Substitutions in a minibinder against adenosylcobinamide-phosphate guanylyltransferase

The target was adenosylcobinamide-phosphate guanylyltransferase from Eubacteriales.

Target sequence: MIFIFGGKHQGKTTYALTQYGPKLNICDLATEKNLDNMYEADLIKNIQDGVSSLLQQEISPTNYFAANIDRLKHKILLGTEIGCGIVPLEQTKRIWRDETGRVYQILVSHAKVVERVWAGIAIRLKG

Starting binder sequence: GEMERLEKLHAEVQAKVEAYVKKNGLKSDEEAANLIADAVADLYKRDGGKLSDKFLKGQVFFLYDLLEDEFKNKFESTALEIFAKVKAKI

This is the structural model for those sequences.
């Protein structure tokens, strides 16, 4: 598993496709609300939106990703950092930020490669 | 230091591209691609030709992602083609 994260619009998708593609099948969790479809993809983008969808279904995102981590073993996962430098005032957004962070910790611990992208530039943190 | 300089150049190219899009809009994928290539090539020349290929490519990838709603067709090969345009201009 490869995990790539960073701020919104930092070039994560473009970096991932040029570094690890071409011809990757992409699942975008910002528009795909049925998470079962992500297991058919090579690259899953917007993991933070998958966390949001699970919360709306009253499913623990931490438990979901921990239970399904082996099904993600050969995939590339992209996540946007939420609340970098700004704490949300809304409790729902605070829960989403905290749960997303916990999911990212699970992904980091299981990934062979971890990279952070800033302004189109990737920094390798693991692997 | 060097990191602070690069951060300023990155913020500048972002602001220039965003201001252009707000003022003029974009009529095609080719216009968007040329905007990115011109902005990054101009940044290279203004900084005296000292920016690395890694940094220039990073700005192209960043701007391509930033403008994702302005492109009708999003392909990773397009971002590399834009970087090739930058290299041809410098």
């Amino acid at each position: 598993m490869i995990f790539i994260f960073g701020g919104k619009h930092q070039g994560k998708t473009t970096y991932a496709l040029t570094q690890y593609g071409p011809k990757l099948n992409i699942c975008d969790l910002a528009t795909e609300k049925n998470l079962d479809n992500m297991y058919e993809a090579d690259l899953i983008k917007n993991i933070q939106d998958g966390v949001s969808s699970l919360l709306q279904q009253e499913i623990s995102p931490t438990n979901y990703f921990a239970a399904n981590i082996d099904r993600l073993k050969h995939k590339i996962l992209l996540g946007t950092e939420i609340g970098c430098g700004i704490v949300p005032l809304e409790q729902t957004k605070r829960i989403w930020r905290d749960e997303t962070g916990r999911v990212y910790q699970i992904l980091v611990s299981h990934a062979k490669v971890v990279e952070r992208v800033w302004a189109g530039i990737a920094i390798r943190l693991k692997g | 230091g060097e990191m602070e300089r690069l951060e300023k150049l990155h913020a500048e190219v972002q602001a220039k591209v965003e201001a252009y899009v707000k003022k003029n809009g974009l009529k095609s994928d080719e216009e968007a691609a040329n905007l990115i290539a011109d902005a990054v090539a101009d940044l290279y020349k203004r900084d005296g030709g000292k920016l690395s290929d890694k940094f220039l490519k990073g700005q192209v990838f960043f701007l391509y992602d930033l403008l994702e709603d302005e492109f009708k067709n999003k392909f990773e090969s397009t971002a590399l083609e834009i970087f090739a345009k930058v290299k041809a201009k410098i």

All structures and binding effects described here were predicted by computation, and none was measured.

With E70D and E76V, predicted binding was better than that of the starting binder. Glu70, in helix 3, had made no steady contact, whereas the shorter Asp70 hydrogen-bonded to the target's His9. The loop substitution at 76 gave up contacts with the target's Leu17 and Thr18. Elsewhere, the binder's Met3 and Lys54 gained contacts with the target's Trp118 and Ile121, respectively. Neither substitution could be credited alone, and both were carried forward as the new parent.

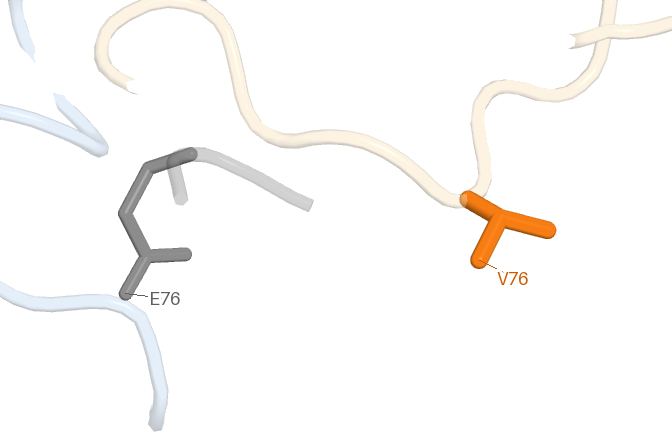
E76V, with the old binder laid onto the new pose and no target residue near enough to draw; close-ups show old side chains in gray, new ones in orange and target residues in blue. Throughout, dashed lines are the polar contacts of just the one model drawn; the text counts only contacts that most of the models share.

F62L, set against the parent, left a large predicted advantage with the parent. Phe62, in helix 3, had rested against the target's Gln10 and Ala119, and with leucine the complex could not be modelled reliably. A broad aromatic ring probably bridged these two target loops better than a smaller, branched side chain.

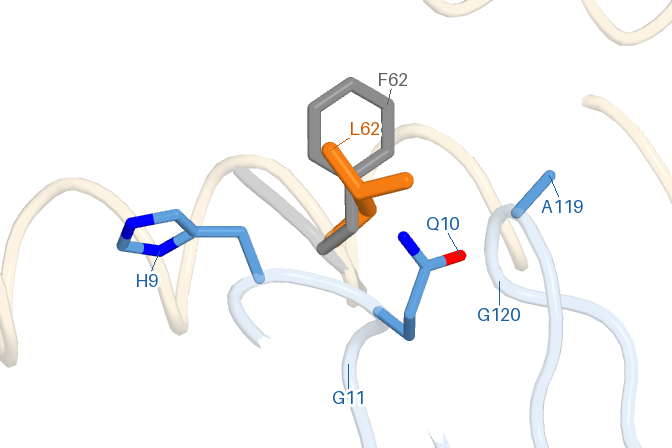
F62L beside the target's His9, Gln10, Gly11, Ala119 and Gly120.

For predicted binding, H10A, K54E and L66N together were very harmful. The binder's His10 had touched the target's Trp118 and Ala119, while Lys54 had met the target's Ile121 and Leu66 its His9. Removing a ring, reversing a charge and making a nonpolar side chain polar left no dependable binding arrangement, and the blame could not be divided.

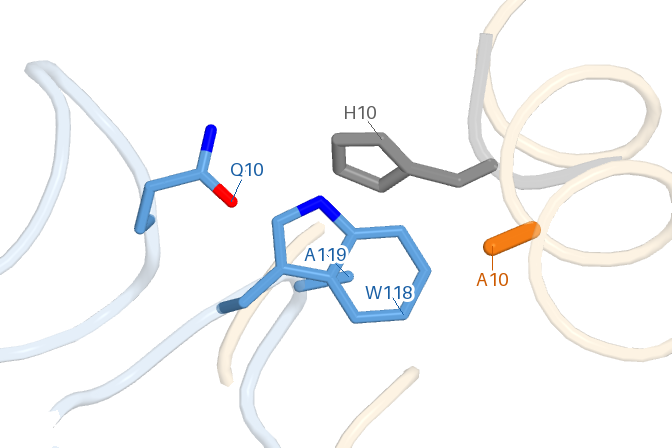
H10A beside the target's Gln10, Trp118 and Ala119.

The G58Q and D65N variant lost much of its predicted affinity and could not be placed with confidence. In helix 3, Asp65 had hydrogen-bonded to the target backbone from Gly11 to Thr14, and to the Thr14 side chain. Backbone NH groups suit a carboxylate, whose charge asparagine lacks. Gly58 had grazed the target's Ala119, Gly120 and Ile121, so glutamine may also have been too large.

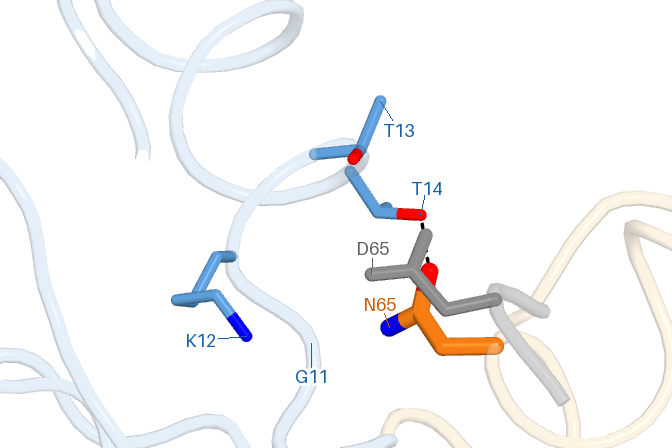
D65N beside the target's Gly11, Lys12, Thr13 and Thr14.

Computed binding after V40I was better than the parent's. Neither side chain at this helix 2 position touched the target steadily, but the binder's Phe61 gained a contact with the target's Gly120. The extra carbon may have acted indirectly, by adjusting how the helices sat together. This design became the parent.

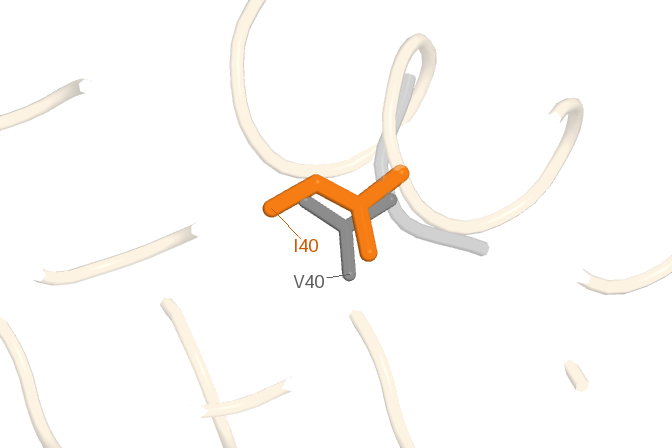
V40I, with no target residue near enough to draw.

Between the parent and a design with V21A, F61I and D70E, the predicted advantage went to the variant. Ile61, in helix 3, kept the phenylalanine's contacts with the target's Thr14, Tyr15 and Gly120 but no longer reached Thr18. The restored Glu70 retained the hydrogen bond to the target's His9, and position 21 stayed off the interface. The binder's His10 gained a contact with the target's Trp118, while Asp65 lost its bonds to the backbone of the target's Lys12 and Thr13. All three substitutions were carried forward, their separate effects unresolved.

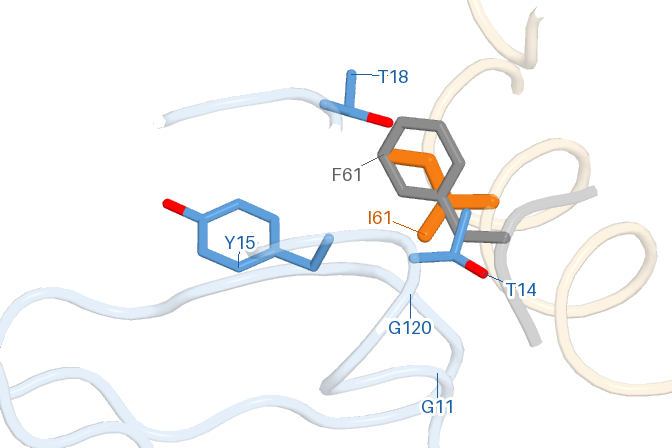
F61I beside the target's Gly11, Thr14, Tyr15, Thr18 and Gly120.

E7Y was strongly detrimental to modelled binding. Tyrosine lay against the target's Trp118, as Glu7 had done from helix 1, but the binder's His10 lost its own contact with that tryptophan. The bulky ring may have disturbed a surface that the two positions shared.

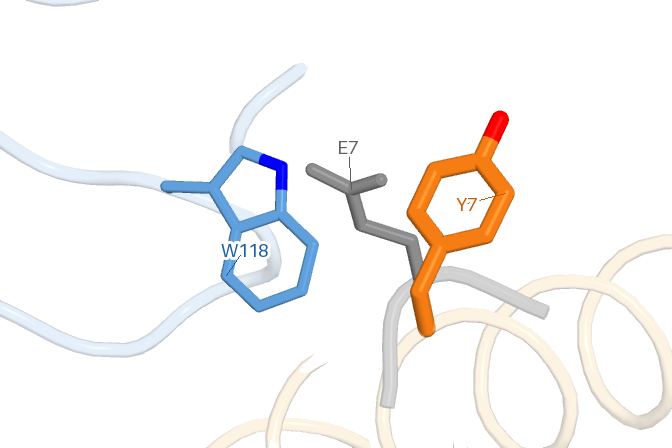
E7Y beside the target's Trp118.

The variant with G58V, I61S and D65H lost affinity heavily in the prediction, and no reliable complex emerged. Valine added bulk where Gly58 had approached the target closely, serine removed nonpolar surface facing the target's Thr14 and Tyr15, and histidine replaced the carboxylate bonded to that threonine. Any of these could have been responsible.

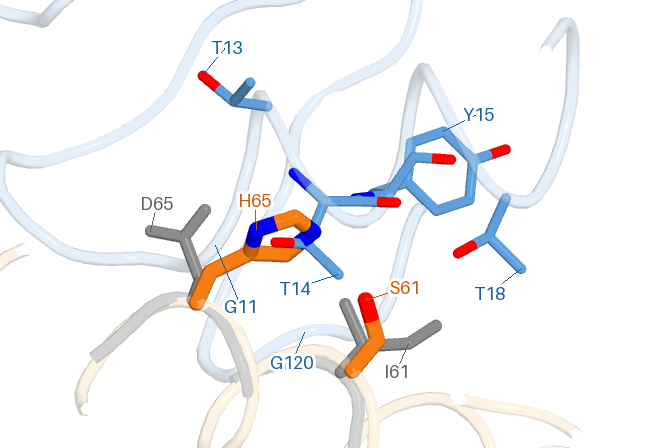
D65H and I61S, laid onto the earlier design's pose, beside the target's Gly11, Thr13, Thr14, Tyr15, Thr18 and Gly120.

After M3F, L6F and D65R, expected binding was far worse than the parent's, with no trustworthy placement. In helix 1, Met3 had leaned on the target's Trp118 and Leu6 had brushed it, so two new rings may have crowded the site. Arginine also put a long, positive side chain where Asp65 had accepted hydrogen bonds from the target's Thr14.

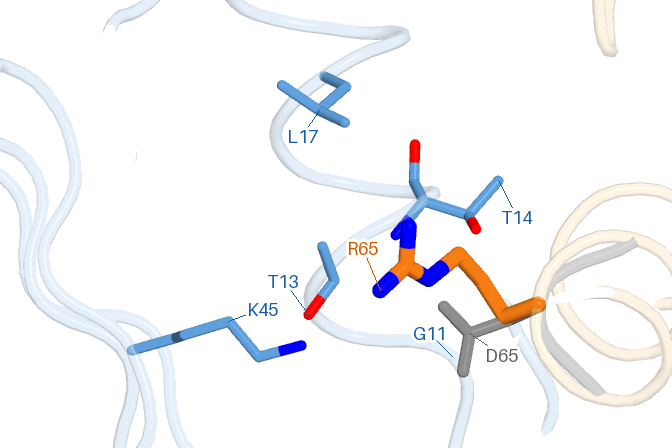
D65R, laid onto the earlier design's pose, beside the target's Gly11, Thr13, Thr14, Leu17 and Lys45.

Comparing E7N, F62T and D69L with the parent gave the parent a wide predicted lead. Asn7 added a hydrogen bond to the target's Trp118, but the binder's His10 lost contact there. Thr62 still met the target's Gln10 and Ala119 but missed His9. Leu69, in helix 3, could not keep the aspartate's hydrogen bond to that histidine and only skimmed the target's Lys45. Weakening the hold on His9 at two positions plausibly contributed.

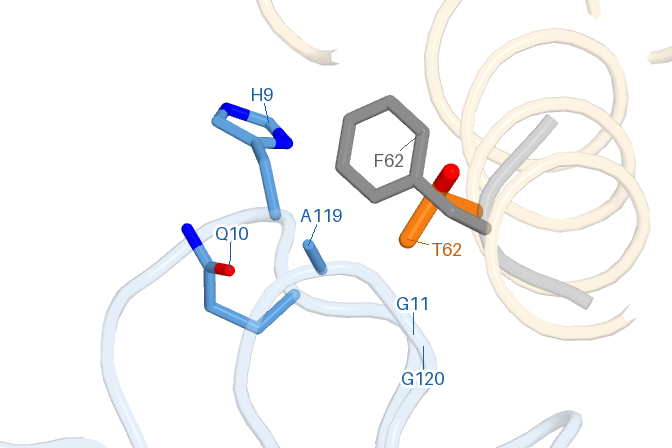
F62T beside the target's His9, Gln10, Gly11, Ala119 and Gly120.

For predicted binding, R46E was essentially inconsequential. Neither residue at this helix 2 position made a steady target contact, which probably explains why a charge reversal was tolerated. The parent was kept.

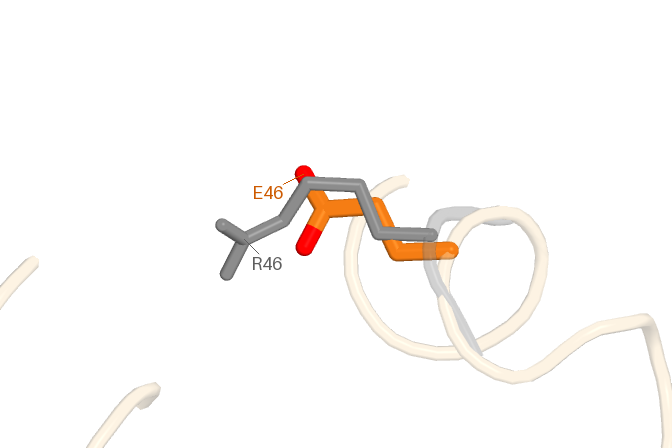
R46E, with no target residue near enough to draw.

The F55P and D65N variant suffered a large loss of computed affinity, and its position on the target was uncertain. Phe55 had only lightly touched the target's Ile121, but proline lacks a backbone NH and may have distorted helix 3. Asparagine again removed the charge facing the target's Gly11 and Thr14, so either explanation remained possible.

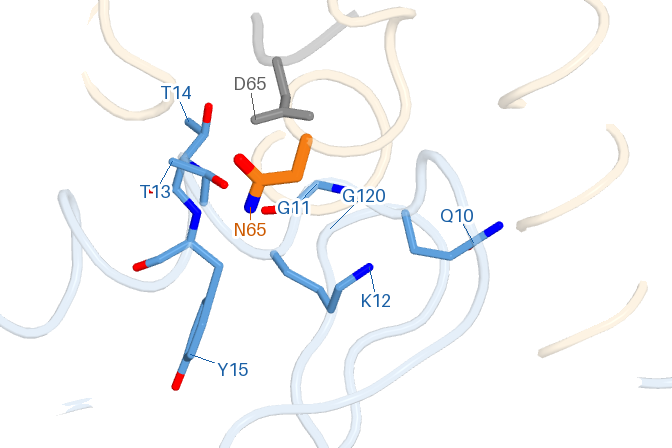
D65N, laid onto the earlier design's pose, beside the target's Gln10, Gly11, Lys12, Thr13, Thr14, Tyr15 and Gly120.

With E7D, D65S and L80F, predicted binding fell far below the parent's. Asp7 still touched the target's Trp118, but the short Ser65 scarcely reached its Gly11 and Thr14, and the aspartate's hydrogen bonds were gone. In helix 4, Phe80 lost the contact that leucine had made with the target's Thr18. These two losses were the likeliest causes.

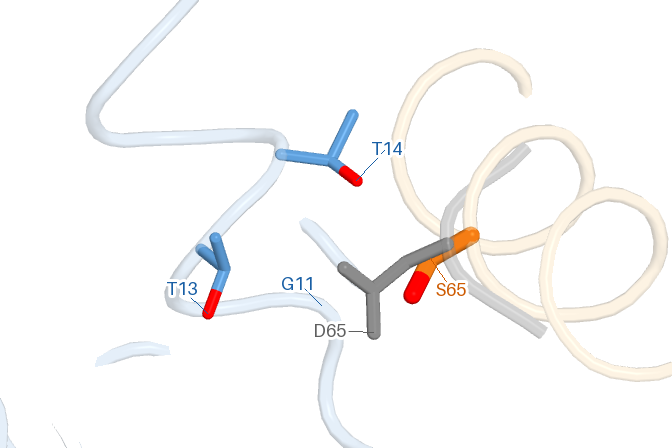
D65S beside the target's Gly11, Thr13 and Thr14.

E7T against the parent was roughly a tie in predicted binding. Threonine preserved the contact with the target's Trp118, suggesting that position 7 needed neither glutamate's charge nor its length. The parent stayed unchanged.

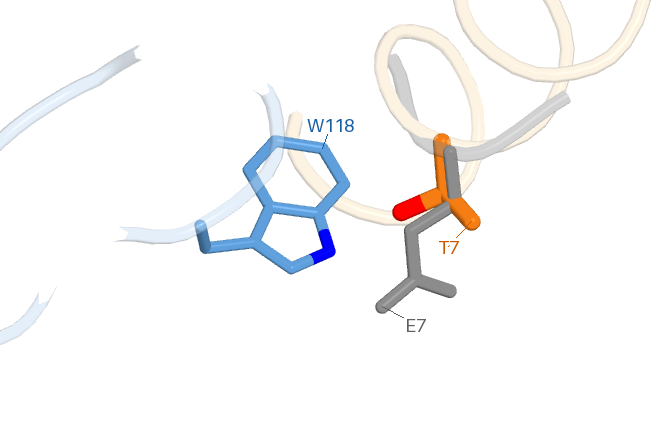
E7T beside the target's Trp118.

Together, I61L, D69T and A79R did severe harm to expected binding and left no credible model of the complex. Leucine shifted the branch point of the side chain facing the target's Thr14, Tyr15 and Gly120, and threonine replaced an aspartate bonded to the target's His9. In helix 4, arginine added bulk where Ala79 had just reached the target's Thr14 and Thr18. No single cause could be identified.

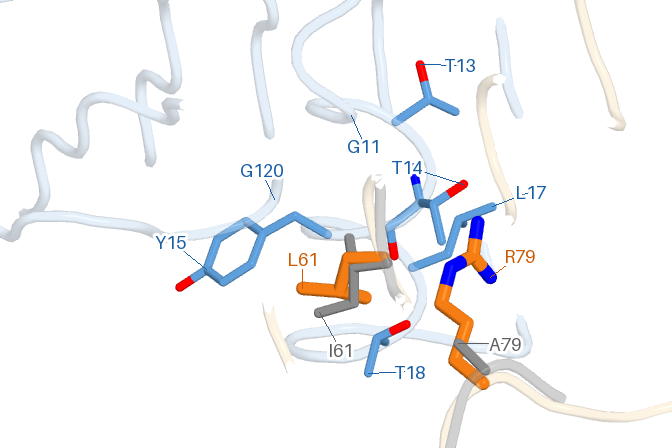
I61L and A79R, laid onto the earlier design's pose, beside the target's Gly11, Thr13, Thr14, Tyr15, Leu17, Thr18 and Gly120.

The I61F variant lost a great deal of predicted affinity. Phenylalanine kept the isoleucine's contacts and regained the target's Thr18, while the binder's Leu66 gained a contact with the target's His9, so the contacts did not explain the loss. This isolated reversal did suggest that F61I had contributed to the earlier gain, perhaps through a better-fitting shape.

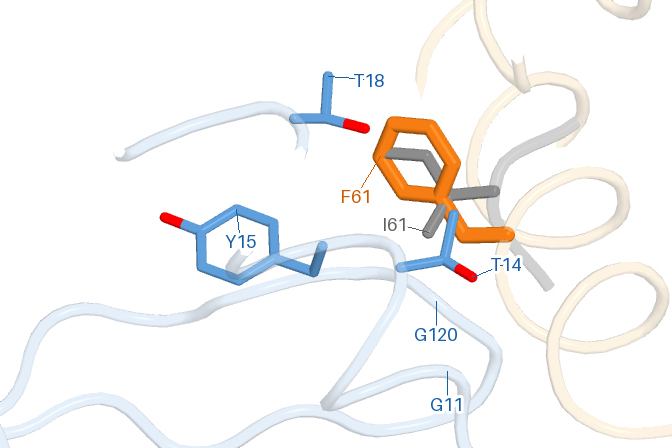
I61F beside the target's Gly11, Thr14, Tyr15, Thr18 and Gly120.

Modelled binding after Q59V was far worse than the parent's, and the binder found no convincing placement. From helix 3, Gln59 had hydrogen-bonded to the backbone of the target's Ala119. Valine's short, nonpolar side chain cannot make that bond, which probably accounted for the loss.

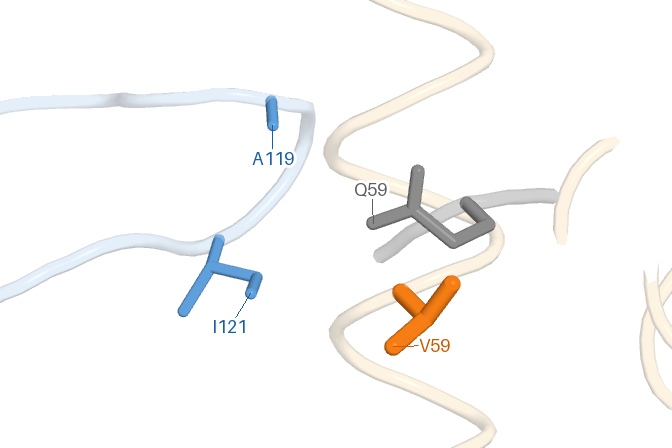
Q59V, laid onto the earlier design's pose, beside the target's Ala119 and Ile121.

The best design overall was the last parent, which differed from the start by V21A, V40I, F61I and E76V. Its predicted binding was far better than the starting binder's, and its interface was modelled with confidence.

Final binder sequence: GEMERLEKLHAEVQAKVEAYAKKNGLKSDEEAANLIADAIADLYKRDGGKLSDKFLKGQVIFLYDLLEDEFKNKFVSTALEIFAKVKAKI

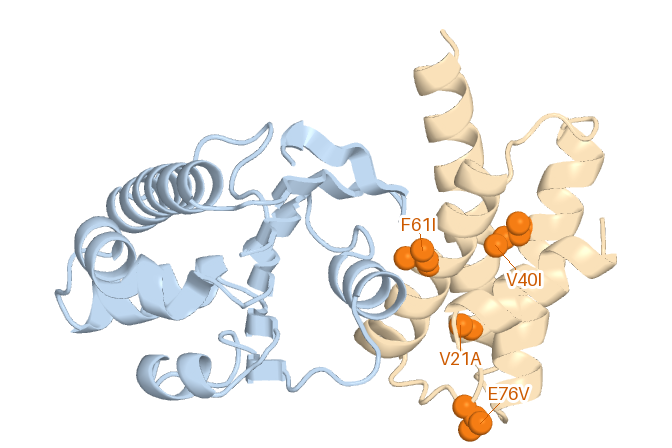
The whole final complex, with the target in pale blue, the binder in pale orange and side chains that differ from the start as orange spheres.

The predictions favored a binder whose helix 3 engaged the target's loops at His9 to Gly11 and Ala119 to Gly120, along with the helix bearing Thr14. Single substitutions gave the firmest guidance: glutamine at binder position 59 to bond with the Ala119 backbone, phenylalanine at 62 to span the loops, and the more compact isoleucine over phenylalanine at 61, facing Thr14 and Tyr15. Every design that replaced the binder's Asp65 fared far worse, which pointed to a short carboxylate there, although other substitutions always accompanied it.

More tentatively, the models favored the binder's Asp69 and Glu70 as hydrogen-bond partners for the target's His9, and its Met3, His10 and a nonaromatic residue at 7, either glutamate or threonine, around the target's Trp118. The binder's Lys54, Tyr64 and Leu80 supplied further contacts with the target's Ile121, Thr14 and Thr18, respectively, and Ile40 helped from outside the interface. The predictions argued against tyrosine at binder position 7, shortening 59 or 62 and, from combined substitutions only, adding bulk at 58 or 79 or putting proline in helix 3.